# Mutations at the interface of a minibinder and an HTH asnC-type protein

The target is an HTH asnC-type domain-containing protein from Ferroplasmaceae.

Target sequence: MVIKILIRNSRISVKDISRQLGISQPTVKKRITQMLDSGIIQNFACNIDMAKFGYNLTFITMVRIVNANNSEKIAYKLMKISSISSVDMITGEYDLILRGYAKNQDDLYYILSKIQSIEGIDHLFTNIVIKSLGNKTVIPE

Starting minibinder sequence: MSRRSRLLAARERASQRRQIAAVRRFLRENAGNGARIDSADIQERDGSFFLFVAVATLDADGETRLTFFVHRFYERRDAERVVRILLQ

Structure prediction before any mutation:
């Protein structure tokens, strides 16, 4: 299945996929285009080690929102902050969880103040990642 | 005091209580790891006052780790009041 091959190595050539699956190169290209168009493949991007670019703190912040009806709107505003890599709406005591990168503690405080400045946020609870063991795309089924 | 002003003051007091409770709960839940307030820093930015509460814990290797709580105040005295309550 083309998607499983791409999950393991998205830099693989159409030719190599064609060879592995025994299907034509035009068919492989068509399936990839269809997966992009339908949103099965969201994008192609690389993962990098932010610490090698001077971002020495990775942080996870839970956001408590005053009126939970505003959570989605606030989440979209948070996604516009360049140092935030992900935002999820969650169940429980906090309304959002986000992940971001800071150069040092002074930078962290600056970023957290930008987050807290968004109207409707009650407070932030921030943990520092001690060690990142990486990430991977889960292979469906 | 107007009705709107009383409502805003009540919301501010409730927010302060939630922030204090969140810090105190974290301290209580992590007392076994030596949890303590490392710093309570008030910084003014763009006309608002931000309280950064850093709580220190010890990990299994004896290294100090920091967790942060952030809240915004419109008045410095409210942030200072929260600091006094937390440090008592």
């Amino acid at each position: 299945m083309v998607i499983k091959i791409l999950i393991r190595n998205s830099r693989i050539s159409v030719k190599d996929i064609s060879r592995q699956l025994g299907i034509s190169q035009p068919t492989v290209k068509k399936r990839i285009t269809q997966m992009l168009d339908s949103g099965i493949i969201q994008n192609f991007a690389c993962n990098i080690d932010m610490a090698k670019f001077g971002y020495n703190l990775t942080f996870i912040t839970m956001v408590r929102i005053v009126n939970a009806n505003n959570s989605e709107k606030i989440a979209y505003k948070l996604m516009k902050i360049s140092s935030i890599s992900s935002v999820d709406m969650i169940t429980g005591e906090y309304d959002l969880i986000l992940r971001g990168y800071a150069k040092n503690q002074d930078d962290l405080y600056y970023i957290l103040s930008k987050i807290q400045s968004i109207e409707g946020i009650d407070h932030l609870f921030t943990n520092i990642v001690i060690k990142s063991l990486g990430n991977k795309t889960v292979i469906p089924e | 005091m107007s009705r709107r002003s009383r409502l805003l003051a009540a919301r501010e007091r409730a927010s302060q209580r939630r922030q204090i409770a969140a810090v105190r709960r974290f301290l209580r839940e992590n007392a076994g790891n030596g949890a303590r307030i490392d710093s309570a820093d008030i910084q003014e930015r763009d006309g608002s006052f931000f309280l950064f509460v850093a709580v220190a814990t010890l990990d299994a290797d004896g290294e100090t780790r920091l967790t942060f709580f952030v809240h915004r105040f419109y008045e410095r005295r409210d942030a200072e009041r929260v600091v006094r309550i937390l440090l008592q």

All structures and effects described here are computational predictions, unconfirmed by experiment.

## The binder's first helix and first two strands

Mutant 1 changes the starting binder's arginine 18 to glutamate and arginine 45 to proline. Arg18, in the first helix, forms a salt bridge with target Asp122 near target Arg64, while Arg45, in the first strand, rests against target Tyr110. The pair is predicted to be very harmful. Glu18 puts a negative charge beside target Asp122, and Pro45 loses the tyrosine contact. Charge repulsion and proline's poor fit in a strand are both plausible causes.

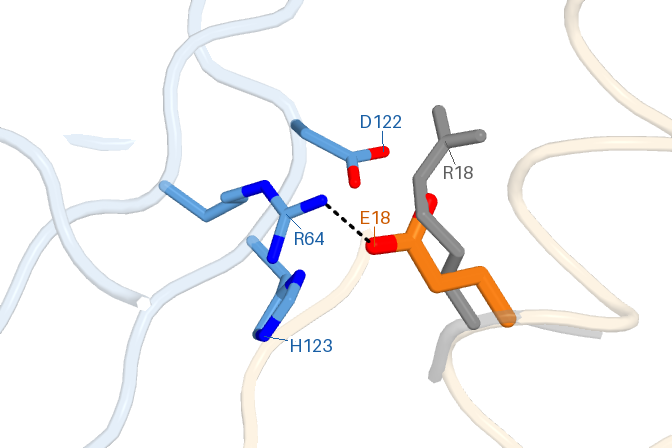
Arginine 18 to glutamate near target Arg64, Asp122 and His123, with the old side chain gray, the new one orange and target residues blue. Throughout, dashed lines are the polar contacts of just the one model drawn; only those that persist from model to model count as bonds in the text.

The starting design remains the current lead, and mutant 2 changes its arginine 25, phenylalanine 52 and arginine 65 to leucine. Arg25 pairs with target Glu93, Phe52 in the second strand meets target Tyr109, and Arg65 in the third lies against target Ile130. These mutations are expected to hurt badly. The salt bridge disappears, although Leu52 and Leu65 keep their partners. Leucine may cover the target's tyrosine ring less well, but the contacts do not single out a cause.

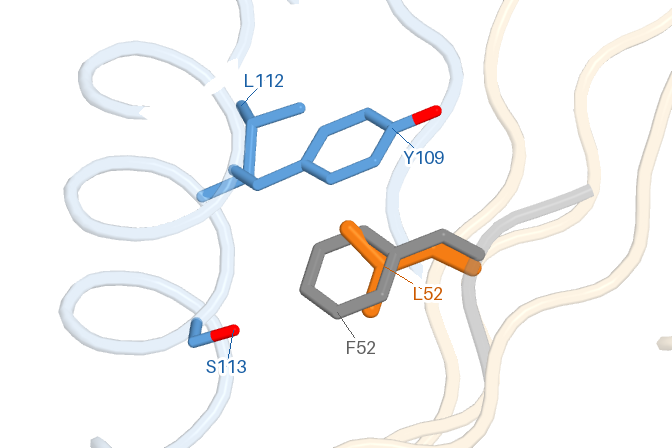
Phenylalanine 52 to leucine, with target Tyr109, Leu112 and Ser113.

Mutant 3 combines arginine 25 to isoleucine, phenylalanine 26 to leucine and phenylalanine 52 to tyrosine. The original residues contact target Glu93, Phe125 and Tyr109, respectively. The combination is predicted to be severely harmful. Ile25 loses the salt bridge and Leu26 only grazes target Phe125, while Tyr52 adds a hydrogen bond to the backbone of target Tyr109. That bond apparently cannot offset thinner packing or the possible cost of accommodating a hydroxyl.

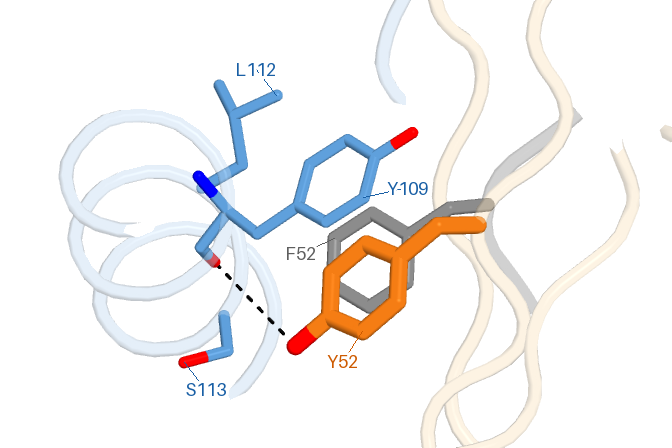
Phenylalanine 52 to tyrosine beside target Tyr109, Leu112 and Ser113.

In mutant 4, phenylalanine 50 changes to histidine and phenylalanine 52 to tyrosine. Both face a target helix, Phe50 at its Ser113 and Gln116 and Phe52 at its Tyr109. The changes are expected to hurt greatly. The new rings keep the same partners, so the contacts leave the loss unexplained. Both are more polar, which may suit this surface poorly.

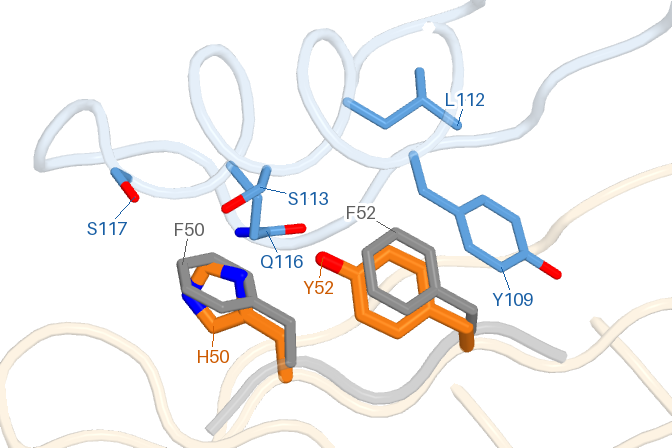
Phenylalanine 50 to histidine and phenylalanine 52 to tyrosine, with target Tyr109, Leu112, Ser113, Gln116 and Ser117.

Mutant 5 carries alanine 22 to tyrosine, phenylalanine 52 to methionine and tyrosine 74 to threonine. Ala22 lightly brushes target Tyr94 and His123, Phe52 meets target Tyr109, and the loop residue Tyr74 just reaches target Glu119. Together they are predicted to be very harmful. Tyr22 settles against target His123, Met52 spans target Tyr109 and Ser113, and Thr74 has no lasting partner. Binder Ser15 loses its hydrogen bond to target Asp122, so the bulk of Tyr22 may shift the helix, though its effect is not isolated.

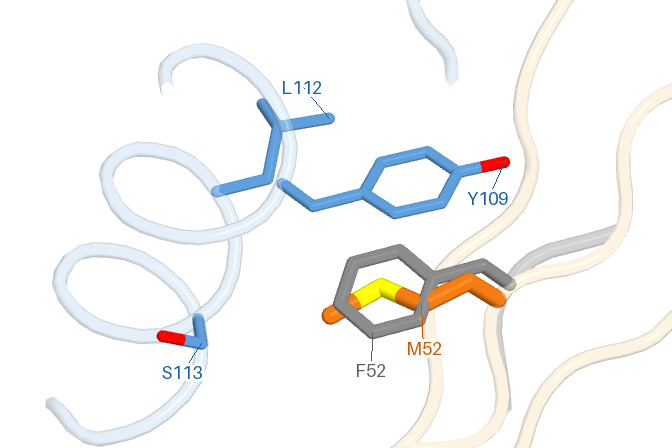
Phenylalanine 52 to methionine near target Tyr109, Leu112 and Ser113.

## The paired strand and its flanks

Mutant 6 changes valine 70 to tyrosine and tyrosine 74 to asparagine. Val70, in the third strand, pairs its backbone with target Leu124 and tucks its side chain among target Leu112, Gln116 and Leu124, while Tyr74 skims target Glu119. The mutations are expected to hurt severely. The complex cannot be modelled reliably, leaving the new contacts unknown. A tyrosine ring may be too large for the space valine fills, although the loop mutation could also contribute.

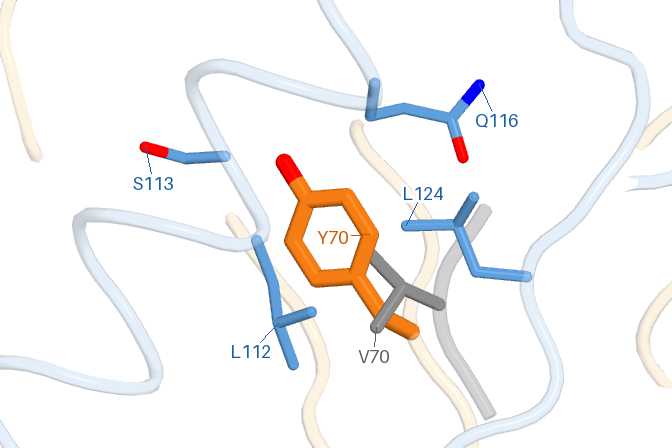
Valine 70 to tyrosine, with target Leu112, Ser113, Gln116 and Leu124.

Glutamine 43 to phenylalanine and arginine 72 to tyrosine make up mutant 7. Gln43 scarcely reaches target Tyr109, whereas Arg72 lies along target Gln116 and Ser117, bonds to the latter's backbone and forms a salt bridge with target Glu119. The pair is predicted to be highly harmful. Phe43 engages target Tyr109, and Tyr72 retains only target Gln116. Binder Phe68 also loses its packing with target Gln105, Leu108 and Thr126, suggesting that the added rings disturb the central fit.

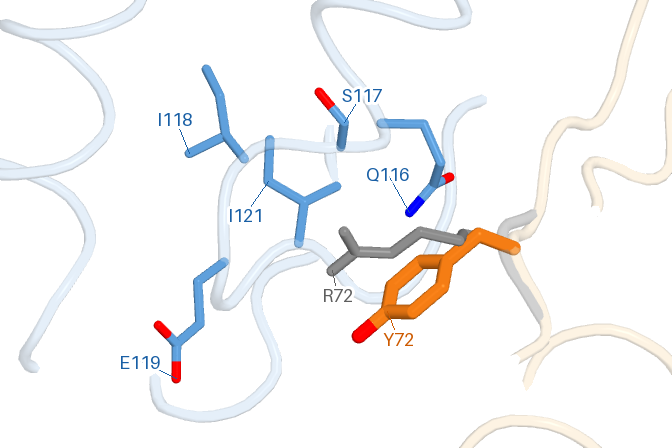
Arginine 72 to tyrosine among target Gln116, Ser117, Ile118, Glu119 and Ile121.

Mutant 8 changes arginine 25 to lysine and leucine 66 to valine. Arg25 pairs with target Glu93, and Leu66 has only glancing contact with target Gln105 and Ile128. The mutations are predicted to be harmless, but bring no gain and are not kept. Lys25 preserves the salt bridge and Val66 stays marginal, probably because each retains the chemistry of the residue it replaces.

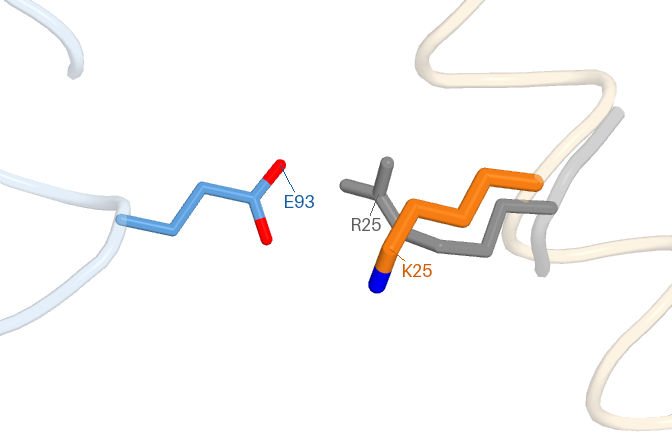
Arginine 25 to lysine opposite target Glu93.

Mutant 9 brings together phenylalanine 26 to tyrosine, phenylalanine 50 to glycine and arginine 65 to tyrosine. Phe26 meets target Phe125, Phe50 covers target Ser113 and Gln116, and Arg65 contacts target Ile130. This set is expected to hurt greatly. No dependable arrangement of the two proteins emerges. Glycine removes a packing side chain and tends to destabilize strands, making it a reasonable but unproven suspect.

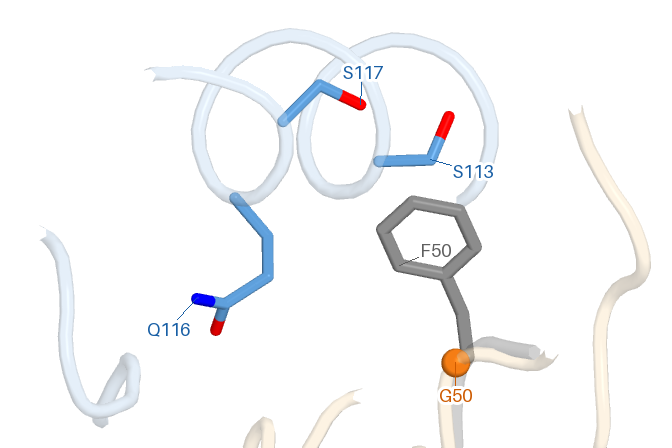
Phenylalanine 50 to glycine, overlaid on the earlier design's pose, with target Ser113, Gln116 and Ser117.

Mutant 10 pairs phenylalanine 26 to tyrosine with histidine 71 to threonine. Phe26 sits against target Phe125, and His71 hydrogen bonds to the backbone of target Asp122. The pair is predicted to be helpful, and this mutant becomes the current lead. Tyr26 keeps the aromatic contact, while Thr71 loses the bond and only brushes target Gln116, Asp122 and His123. The contacts do not explain the gain, though threonine's preference for strands may help.

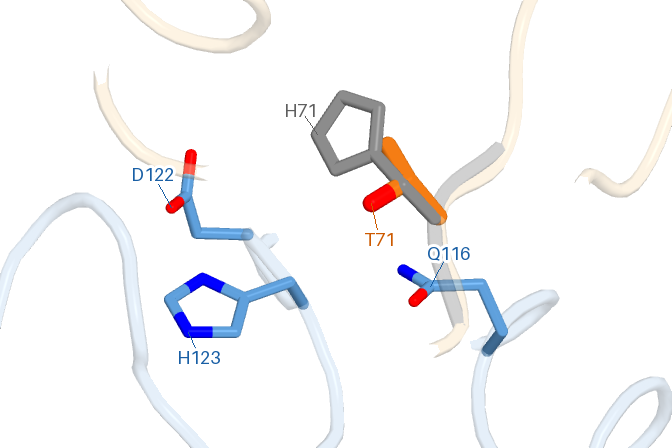
Histidine 71 to threonine near target Gln116, Asp122 and His123.

On that background, mutant 11 adds glutamine 19 to phenylalanine, aspartate 41 to glutamate and arginine 72 to lysine. Gln19 has no consistent partner, Asp41 grazes target Tyr109, and Arg72 contacts target Gln116, Ser117 and Glu119. These mutations are expected to help, and all three join the current lead. Phe19 and binder Thr71 now both lie against target His123, and Thr71 bonds to the backbone of target Asp122. Glu41 stays peripheral and Lys72 keeps only target Gln116. Closer packing around the histidine plausibly outweighs the lost salt bridge to target Glu119, although no single mutation can be credited.

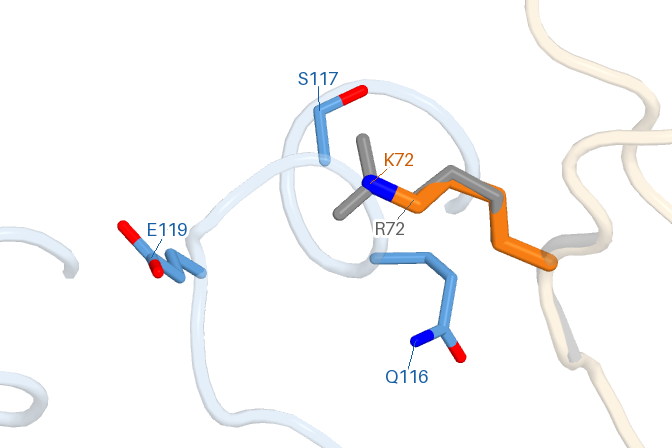
Arginine 72 to lysine, with target Gln116, Ser117 and Glu119.

Mutant 12 changes threonine 67 to serine and valine 70 to threonine. Thr67 touches target Phe125 and hydrogen bonds to target Asn127, while Val70 nestles among target Leu112, Gln116 and Leu124. The changes are predicted to be harmless, and the current lead stands. Some packing is lost, but Ser67 keeps its hydrogen bond and Thr70 still pairs with target Leu124. Threonine's branched shape, much like valine's, probably preserves the strand geometry.

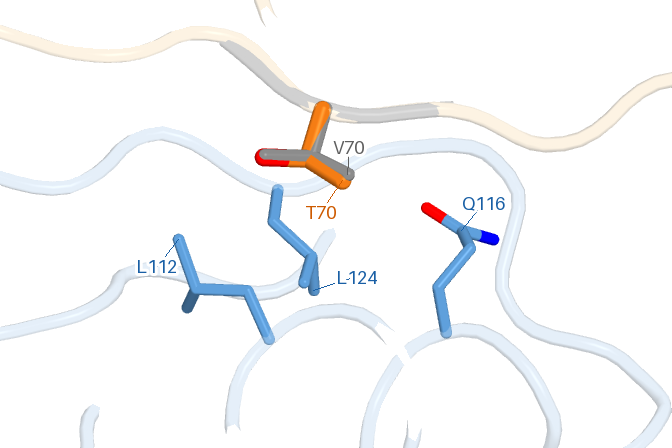
Valine 70 to threonine among target Leu112, Gln116 and Leu124.

## The rim and the face toward the target helix

In mutant 13, serine 15 and arginine 65 both change to leucine. Ser15 hydrogen bonds to target Asp122, and Arg65 leans on target Ile130. The pair is expected neither to help nor to hurt, and is not retained. Leu15 trades the bond for packing with target Val66 and Asp122, perhaps an even exchange. Leu65 still meets target Ile130, suggesting that this contact needs no positive charge.

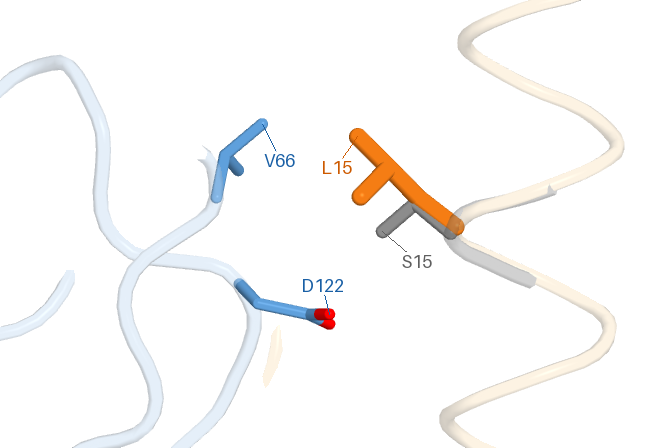
Serine 15 to leucine beside target Val66 and Asp122.

Mutant 14 carries glutamate 41 to asparagine, glutamine 43 to glutamate and phenylalanine 50 to serine. The first two sit at the fringe of target Tyr109, while Phe50 covers target Ser113, Gln116 and Ser117. The combination is predicted to be harmful. Asn41 disengages, Glu43 and Ser50 make only faint contacts, and binder Arg45 loses its packing with target Tyr110. Removing the broad ring from the target helix is the likeliest cause, though it is not tested alone.

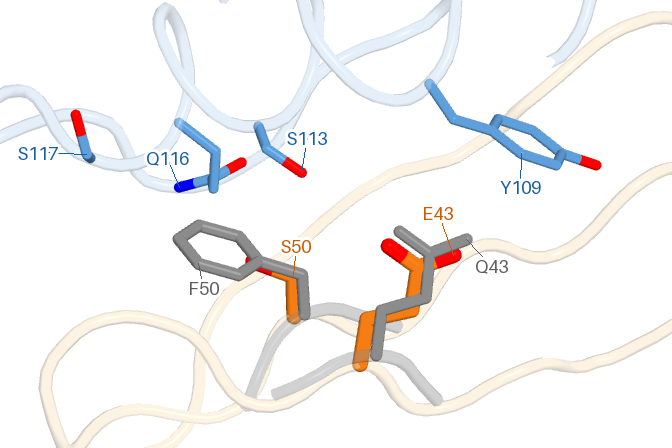
Phenylalanine 50 to serine and glutamine 43 to glutamate, with target Tyr109, Ser113, Gln116 and Ser117.

Mutant 15 changes serine 48 to leucine, arginine 65 to valine and valine 70 to threonine. Ser48 has no regular partner, Arg65 meets target Ile130, and Val70 contacts target Leu112, Gln116 and Leu124. Predicted to be harmless, the set leaves the current lead in place. Leu48 remains unengaged, Val65 keeps its partner, and Thr70 loses target Leu112 but maintains the backbone pairing. Binder Lys72 gains a bond to the backbone of target Gln116. The essential fit appears to survive.

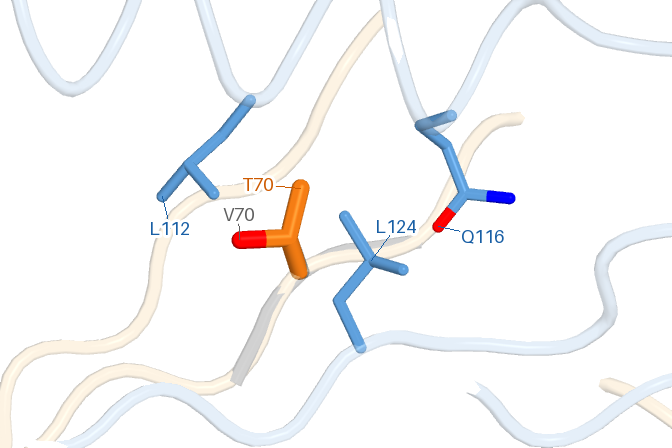
Valine 70 to threonine, with target Leu112, Gln116 and Leu124.

Mutant 16 combines arginine 45 to lysine, arginine 65 to methionine and phenylalanine 68 to asparagine. The arginines contact target Tyr110 and Ile130, respectively, and Phe68 fills a site lined by target Gln105, Leu108, Tyr109, Thr126 and Ile128. The mutations are expected to hurt. Lys45 makes only light contact, while Met65 keeps its partner. Asn68 retains backbone pairing with target Thr126 and both touches and hydrogen bonds to target Tyr109, but vacates the rest of the site. A polar bond probably cannot replace the buried ring.

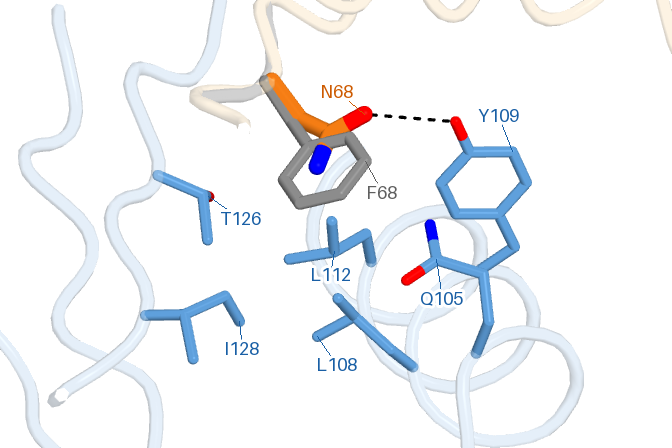
Phenylalanine 68 to asparagine among target Gln105, Leu108, Tyr109, Leu112, Thr126 and Ile128.

Arginine 25 to glutamate and valine 70 to threonine form mutant 17. Arg25 makes the salt bridge with target Glu93, and Val70 sits among target Leu112, Gln116 and Leu124. The pair is predicted to be harmless and is not carried forward. Glu25 finds no stable partner, and Thr70 keeps its packing and backbone bond with target Leu124. Tolerance of the reversed charge suggests that this salt bridge contributes little to the current lead.

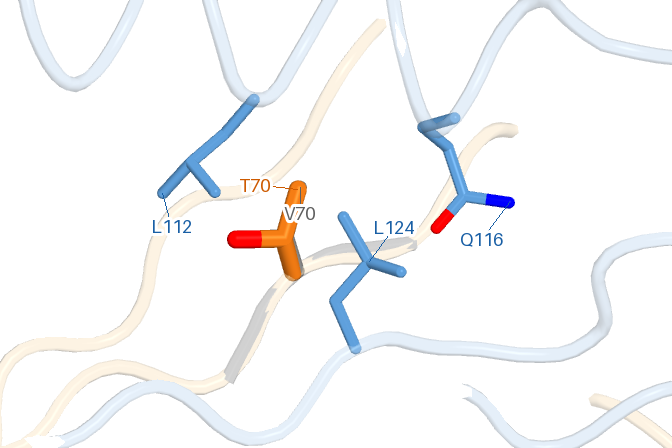
Valine 70 to threonine facing target Leu112, Gln116 and Leu124.

Mutant 18 changes arginine 25 to lysine and phenylalanine 52 to methionine, at positions contacting target Glu93 and Tyr109, respectively. The effect is expected to be neutral, so the current lead is unchanged. Lys25 maintains the salt bridge, and Met52 reaches target Tyr109 and Ser113. Flexible, nonpolar methionine seems able to stand in for the ring, which points to position 22 or 74 in mutant 5, although the backgrounds differ.

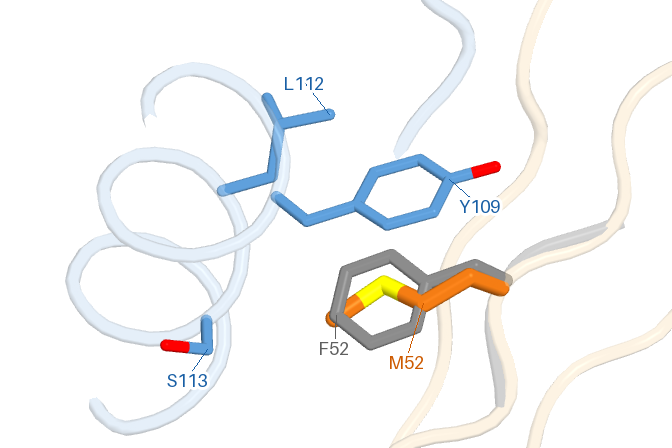
Phenylalanine 52 to methionine, with target Tyr109, Leu112 and Ser113.

Mutant 19 carries arginine 18 to valine, glutamate 41 to serine and phenylalanine 68 to asparagine. Arg18 pairs with target Asp122 near target Arg64, Glu41 skims target Tyr109, and Phe68 lies between the target's helix and strand. These changes are predicted to be harmful. Val18 still touches target Asp122 but loses both the salt bridge and the nearby repulsion, and Ser41 disengages. Asn68 again bonds to target Tyr109 while giving up most of the packing. The parallel with mutant 16 implicates the missing ring without isolating it.

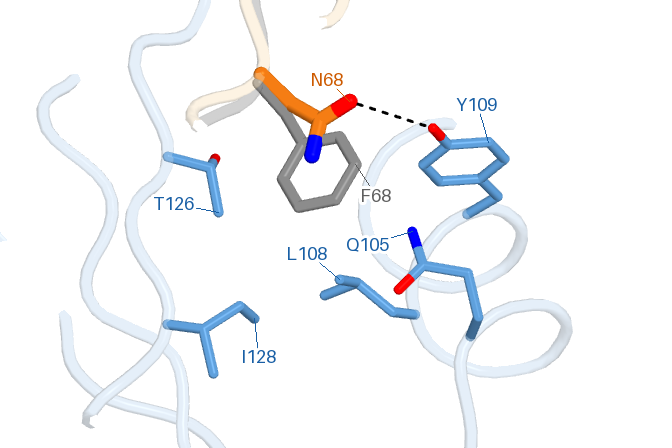
Phenylalanine 68 to asparagine near target Gln105, Leu108, Tyr109, Thr126 and Ile128.

## The whole interface

The best design is mutant 11, whose predicted interface is confidently modelled and far better than that of the start. It carries glutamine 19 to phenylalanine, phenylalanine 26 to tyrosine, aspartate 41 to glutamate, histidine 71 to threonine and arginine 72 to lysine.

Final sequence: MSRRSRLLAARERASQRRFIAAVRRYLRENAGNGARIDSAEIQERDGSFFLFVAVATLDADGETRLTFFVTKFYERRDAERVVRILLQ

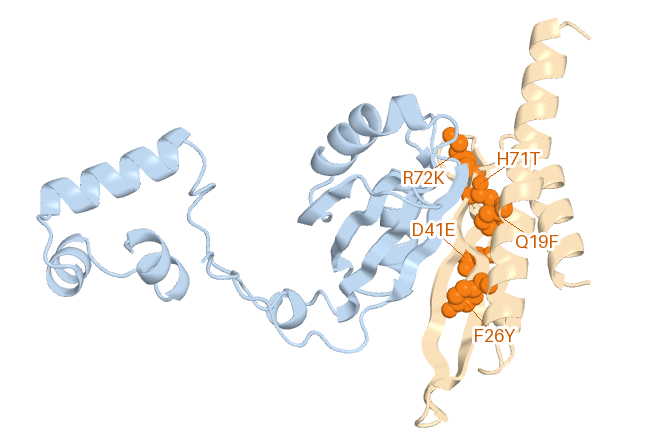
The whole final complex, with the target pale blue, the binder pale orange and side chains that differ from the start as orange spheres.

The predictions favor a binder strand that pairs with target Thr126 and Leu124 through positions 68 and 70, with phenylalanine at 68 and a compact, branched valine or threonine at 70. Against the target helix, they favor phenylalanine at binder position 50 and phenylalanine or methionine at 52. Around target His123 and Phe125, they favor aromatic residues at binder positions 19 and 26 together with threonine at 71. The rim is more permissive: binder position 65 accepts leucine or valine, and the salt bridges to target Glu93 and Glu119 appear dispensable.

Because every mutant combines mutations, the features to avoid are inferred. The predictions disfavor designs with small or more polar residues at binder positions 50 and 68, leucine or tyrosine at 52, bulky rings at 22 or 70 or at 43 and 72 together, and a negative charge beside target Asp122 combined with proline in the binder's first strand.